Biochemist: The nanobody covers a largely helical surface, with adjoining loops, on an archaeal putative PIN family toxin from a toxin-antitoxin system.

Target: MKVVLDTNVLISAFLWSGKPAEVMRQVEVGRVKMYLSQDILEEIEVVLEKDKLKTPIAASGQSVRLVMNKIYSMAHVVSPTAKTSRVKEDPDDDKFLDCAVECKADYIVSGDRHLLKLEEYQRIKIITASQFLKLIKG

Starting nanobody: EVQLVESGGGLVQAGGSLRLSCAASGSNISGAGMGWYRQAPGKQRVVVASIFSPLLILYSNSVKGRFTISRDNAKNTVYLQMNSLKPEDTAVYYCWLFNRDPEIYWGQGTQVTVSS

Backbone model:
Amino acid sequence: MKVVLDTNVLISAFLWSGKPAEVMRQVEVGRVKMYLSQDILEEIEVVLEKDKLKTPIAASGQSVRLVMNKIYSMAHVVSPTAKTSRVKEDPDDDKFLDCAVECKADYIVSGDRHLLKLEEYQRIKIITASQFLKLIKG
Amino acid sequence: EVQLVESGGGLVQAGGSLRLSCAASGSNISGAGMGWYRQAPGKQRVVVASIFSPLLILYSNSVKGRFTISRDNAKNTVYLQMNSLKPEDTAVYYCWLFNRDPEIYWGQGTQVTVSS
């Protein structure tokens, strides 16, 4: 089973207990394969470097670099050759579609309303972390 | 108001064990990073252990293999199990919590004294 996580779901998986962390546990044990692109990795790093996240990461004795290394070790990195212009309201969300098309993902796991409104793109289903967990537990 | 109440400190002989507890109120720890700092006499406060999610747990090199941080979200409490204690572990231990608010919250500290 192949998935692409949006940036906020992935970051929440590392920083907080909850449904995103449960999804990431399935990736860690090898039941789910997580795919990322360089564009997504760059966005994750930009978000983690913001003061509201960087400060508590540093206070905990971690660093953004250590978190990024962990993410990279858990992910399959792809280089999309096609570009999508489907999410007009937020073109930055197109990178998740591009990655998902390239790796032929089964799901995109997201909390982003613009992505979720699509429901499906080229047979790739776009669902929440809660919906994904219900699906794999059944 | 977020409050952190620490307990479990005391005097213990080298090689012994203690379990520190930090009960939080006013904030749900499941959406927060938590951890322990310590301050030895005449030294700066330094990190001992931190936990965000099960995927992101850190220990200082001086306590790896001897200390274990854990959380019980149902009790809104974080723990520090301290085994194989050494005199250099003597310090005041502070619990901290960071949620998505702009503030870091600290406990009052609990004294741990390890005699040789």

Structural biologist: Every structure and outcome here is computed, and none is confirmed by experiment. Numbering is sequential along each chain, with no antibody scheme.

Biochemist: Binder L58, in CDR2, rests on target loop residues G61 and Q62. What does L58V do?

Structural biologist: Predicted affinity is lower, so leucine stays. No reliable binding pose emerges, but valine may be too short to reach that loop.

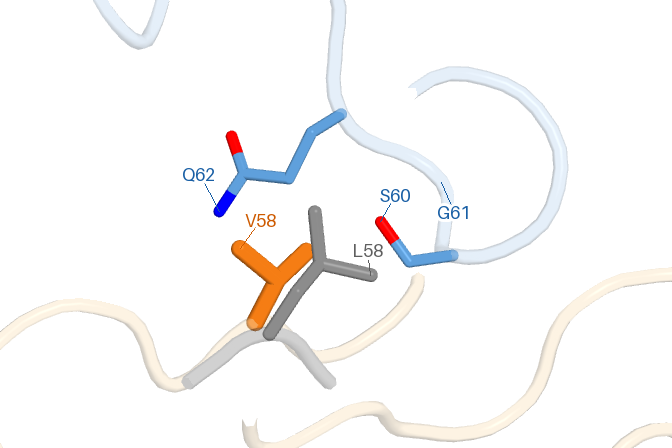
L58V near target S60, G61 and Q62, with the old side chain gray, the new one orange and target residues blue. In every panel, a dashed line is a polar contact in that particular model; a bond that most other predictions lack is treated as absent in the text.

Biochemist: What about L55F/F98W? Binder L55 touches target F14, M24 and E28, while F98, in CDR3, meets target P56.

Structural biologist: The pair is predicted to be beneficial and becomes the running best. F55 adds target A21, R25 and M74, and W98 adds L15, W16 and L53. Larger aromatics probably bury more nonpolar surface, though neither change can be credited alone.

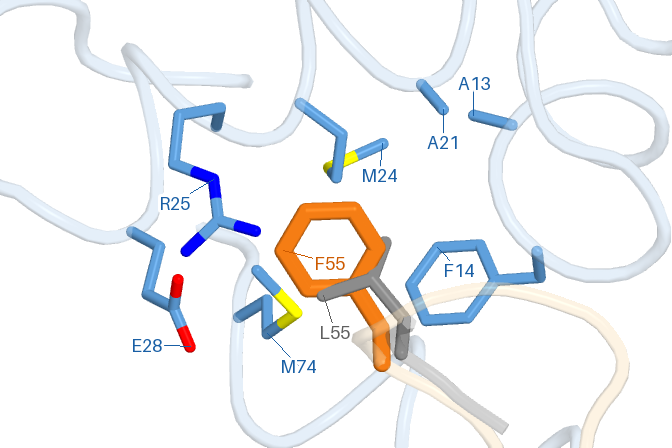
L55F among target F14, A21, M24, R25, E28 and M74.

Biochemist: Binder S53, in CDR2, lies against target F14 and hydrogen-bonds to the backbone of A13 and F14. How does S53K fare?

Structural biologist: Predicted affinity is far lower, and the binder cannot be placed with confidence. Lysine probably crowds a site suited to a small hydroxyl group.

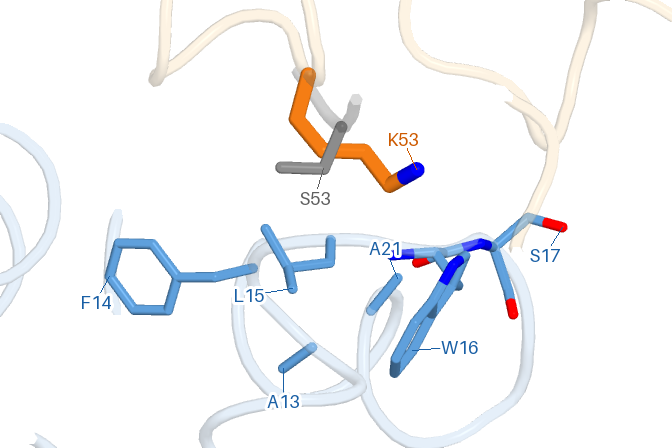
S53K beside target A13, F14, L15, W16 and S17.

Biochemist: And G31T, where a CDR1 glycine grazes target W16 and S17?

Structural biologist: It is predicted to be neutral, so glycine stays. T31 makes a backbone hydrogen bond to target W16, with no evident benefit.

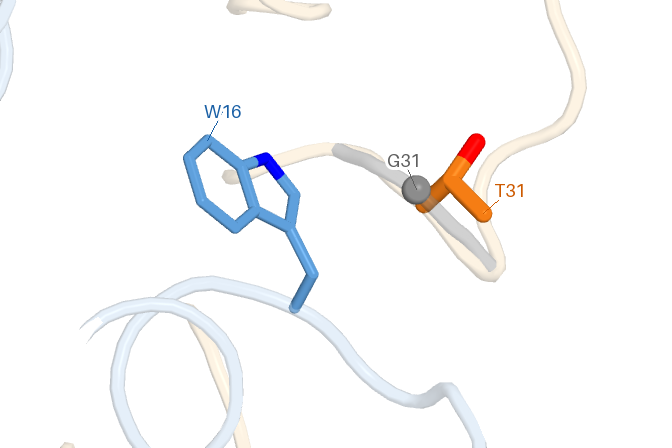
G31T next to target W16.

Biochemist: Back at the binder leucine over target G61 and Q62, what does L58F give?

Structural biologist: Higher predicted affinity, and a new running best. F58 touches the same residues, while binder V47 loses target S60. Since valine does worse, reach and a flat face over the exposed glycine backbone may matter.

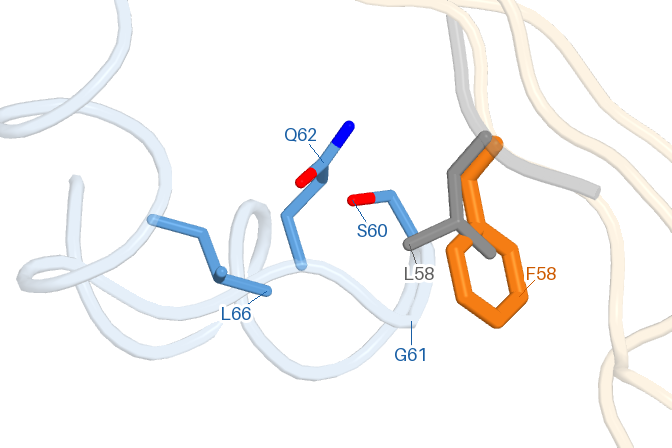
L58F near target S60, G61, Q62 and L66.

Biochemist: Binder S50, in CDR2, contacts target S60 and hydrogen-bonds to its backbone. What happens with S50D?

Structural biologist: This variant is predicted to be strongly deleterious and has no dependable pose. Aspartate would be costly to bury and cannot donate a hydrogen bond as serine does.

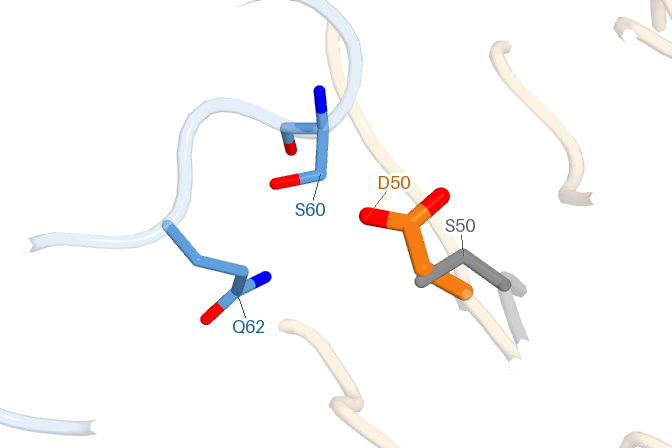
S50D beside target S60 and Q62.

Biochemist: Consider G31I/W98V. Binder G31 skims target W16 and S17, and W98 lies against target W16, L53 and P56.

Structural biologist: Predicted affinity is about the same, and the running best stands. I31 only brushes W16, and V98 keeps just P56. New contacts from binder F52 to target P56 and binder P102 to target K52 may compensate, so tryptophan seems dispensable here.

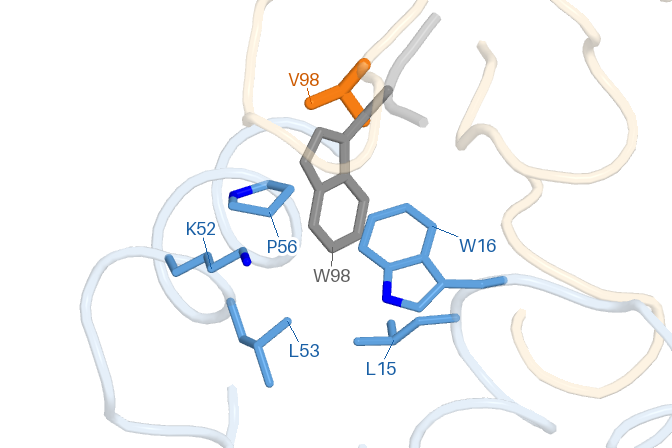
W98V among target L15, W16, K52, L53 and P56.

Biochemist: In CDR1, I29 lightly touches target S17, and G33 does likewise with W16. What of I29V/G33A?

Structural biologist: The pair is predicted to be neutral and is not kept. V29 has no stable contact, A33 grazes target L15 and W16, and binder V47 loses target G61. Apparently little useful surface is added.

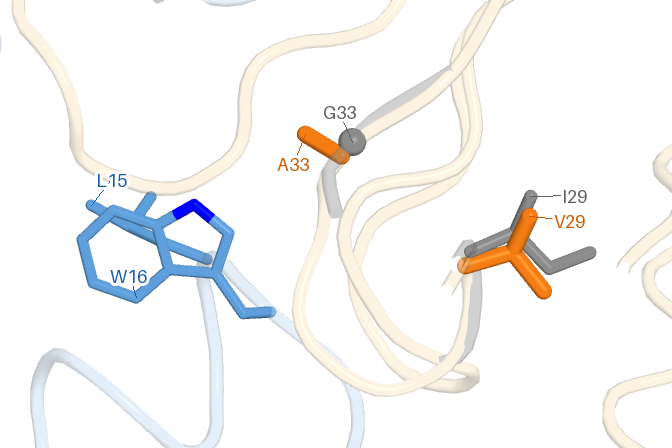
I29V/G33A with target L15 and W16.

Biochemist: How about F52L/R100P? Binder F52, in CDR2, contacts target L15, I57 and S60, and R100, in CDR3, leans on target W16.

Structural biologist: Predicted affinity is much higher, making this the running best. L52 keeps L15 and S60, and P100 keeps W16. Binder G31 gains a backbone-to-backbone hydrogen bond with target S17, F55 reaches target K70, and W98 reaches target I57, although binder V47 and F58 lose G61 and Q62 respectively. Leucine may let the binder settle differently and proline may stiffen CDR3, but their contributions cannot be separated.

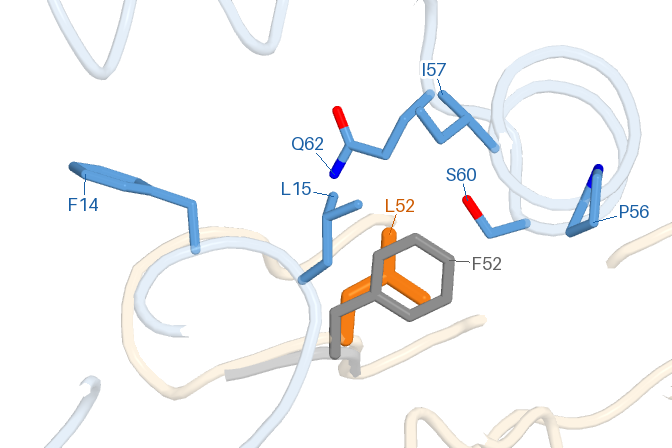
F52L among target F14, L15, P56, I57, S60 and Q62.

Biochemist: Binder G33 sits at the edge of target L15 and W16, and S50 still bonds to the backbone of target S60. What does G33V/S50Y do?

Structural biologist: It is predicted to be highly deleterious, with no trustworthy pose. Added bulk probably holds the surfaces apart, and either change could be responsible.

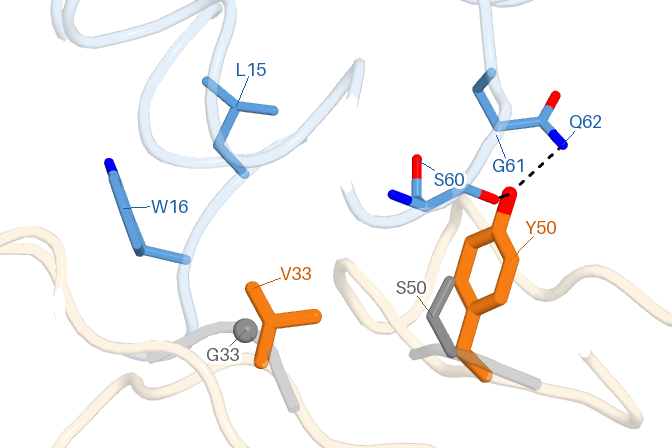
G33V/S50Y near target L15, W16, S60, G61 and Q62.

Biochemist: Binder L52 now touches target L15 and S60. And L52T?

Structural biologist: Predicted affinity is far lower. T52 keeps L15 and hydrogen-bonds to the backbone of target F14, as binder S53 now does to A13. However, binder G31 loses its bond to S17, and F55 and L56 lose target K70 and Q62 respectively. The new polar bonds seem a poor trade for a larger hydrophobic side chain.

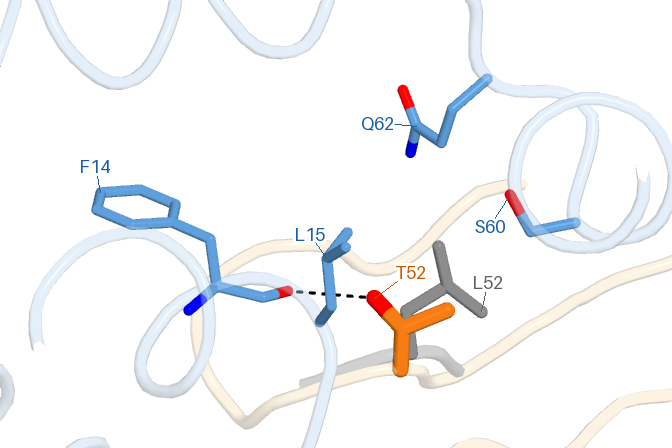
L52T beside target F14, L15, S60 and Q62.

Biochemist: The backbone of binder S30, in CDR1, hydrogen-bonds to target S17 and G18. What follows from S30T?

Structural biologist: Predicted affinity is essentially unchanged, and serine stays. T30 has no persistent contact, and binder P102 loses target K52, suggesting that these contacts contribute little.

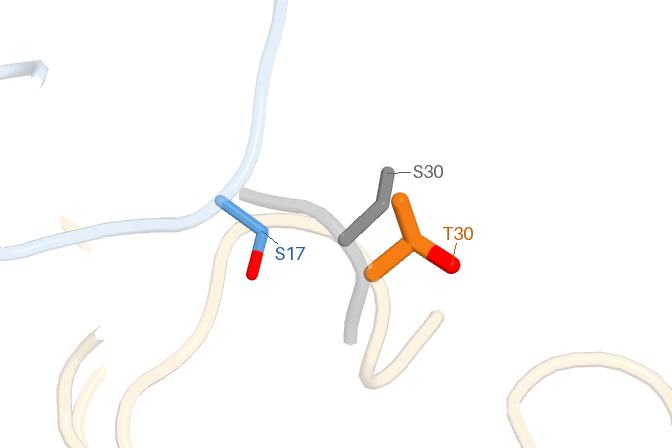
S30T next to target S17.

Biochemist: What about I29V alone, given that binder I29 only grazes target S17?

Structural biologist: It is predicted to be beneficial and joins the running best. V29 makes no lasting contact, while binder W96 gains target A59 and P102 loses target K52. The contacts don't clearly explain the gain. The earlier neutral variant differs in both its background and G33A.

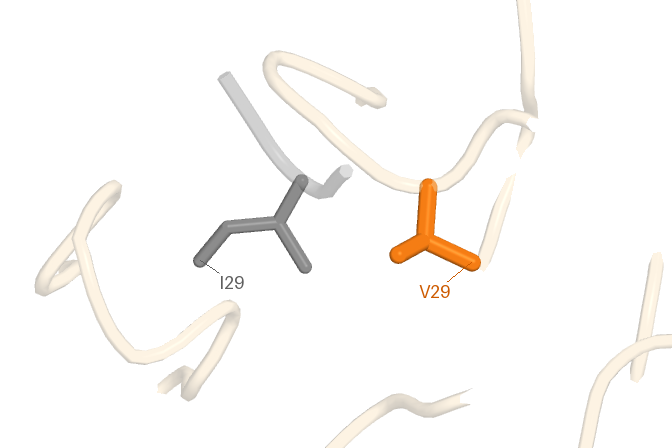
I29V, with no target residue close enough to be drawn.

Biochemist: Binder F55 spans target F14, A21, M24, R25, E28 and M74, and F58 covers target G61. How does F55I/F58Y compare?

Structural biologist: Predicted affinity is lower, so both phenylalanines stay. I55 retains only F14, M24 and R25, while Y58 still covers G61. Binder L56 loses target V67 and K70, though S53 gains a bond to target A13 and P102 meets target K52. Poorer filling at position 55 is plausible, but the tyrosine could also contribute.

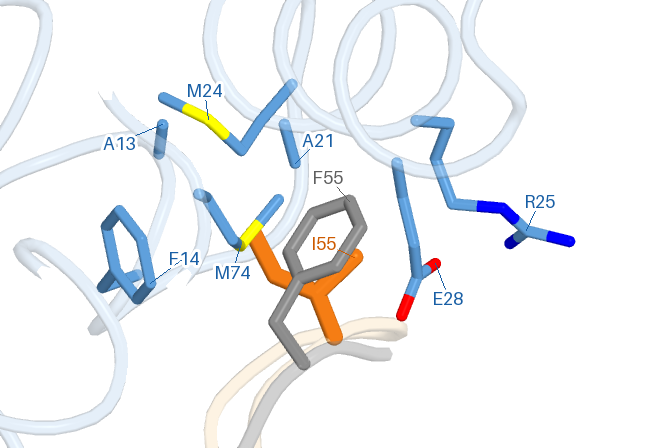
F55I among target F14, A21, M24, R25, E28 and M74.

Biochemist: Binder S53 touches target F14 and bonds to its backbone. What does S53M do?

Structural biologist: The change is predicted to be strongly deleterious. M53 touches target F14, L15, W16, S17 and A21, but the hydrogen bond goes. Binder L52 loses L15, F55 loses A21, and the backbone pairing of G31 with S17 gives way to other bonds from S30 and G31. Like lysine, methionine probably displaces its neighbours.

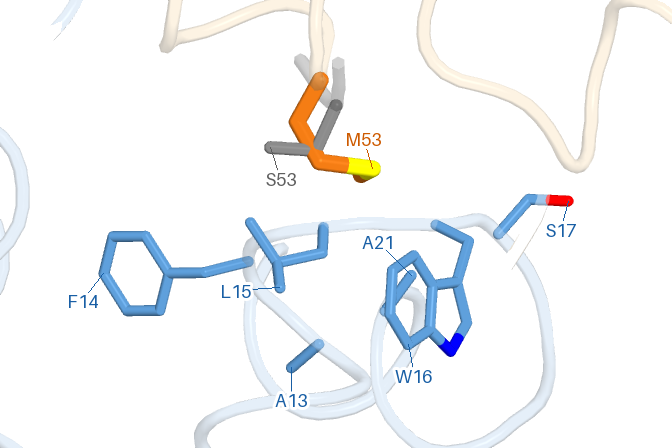
S53M beside target F14, L15, W16, S17 and A21.

Biochemist: Which design is best overall?

Structural biologist: The one carrying I29V/F52L/L55F/L58F/F98W/R100P. Its interface is confidently modelled, and its predicted affinity is much higher than the starting nanobody's.

Its sequence: EVQLVESGGGLVQAGGSLRLSCAASGSNVSGAGMGWYRQAPGKQRVVVASILSPFLIFYSNSVKGRFTISRDNAKNTVYLQMNSLKPEDTAVYYCWLWNPDPEIYWGQGTQVTVSS

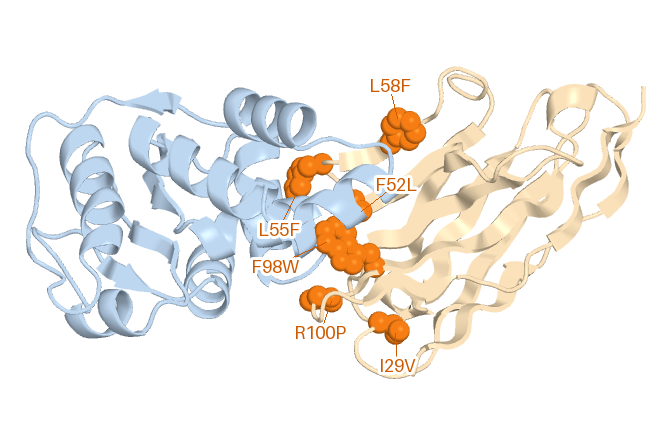
The final complex, with the target pale blue, the binder pale orange and side chains that differ from the start as orange spheres.

Biochemist: So what does this target want from a binder?

Structural biologist: The predictions favor hydrophobic packing around small residues that hydrogen-bond to the target's backbone. In CDR2, that means serines at 50 and 53 for target S60 and F14, leucine at 52 against target L15, phenylalanine at 55 in the patch around target M24, and phenylalanine at 58 over target G61. Binder Y37, L56 and W96 also make contacts, though no variant probes them.

In CDR3, W98 and P100 cover target W16, but each arrives with another change, and valine at 98 is tolerated in one pairing. CDR1 is more permissive at 30 and 31, and valine is favored at 29 in the final background.

The predictions disfavor charge or bulk at binder positions 50 and 53, threonine at 52, valine at 58 and possibly a smaller side chain at 55. Extra contacts or hydrogen bonds are no guarantee of higher predicted affinity when the surrounding fit suffers.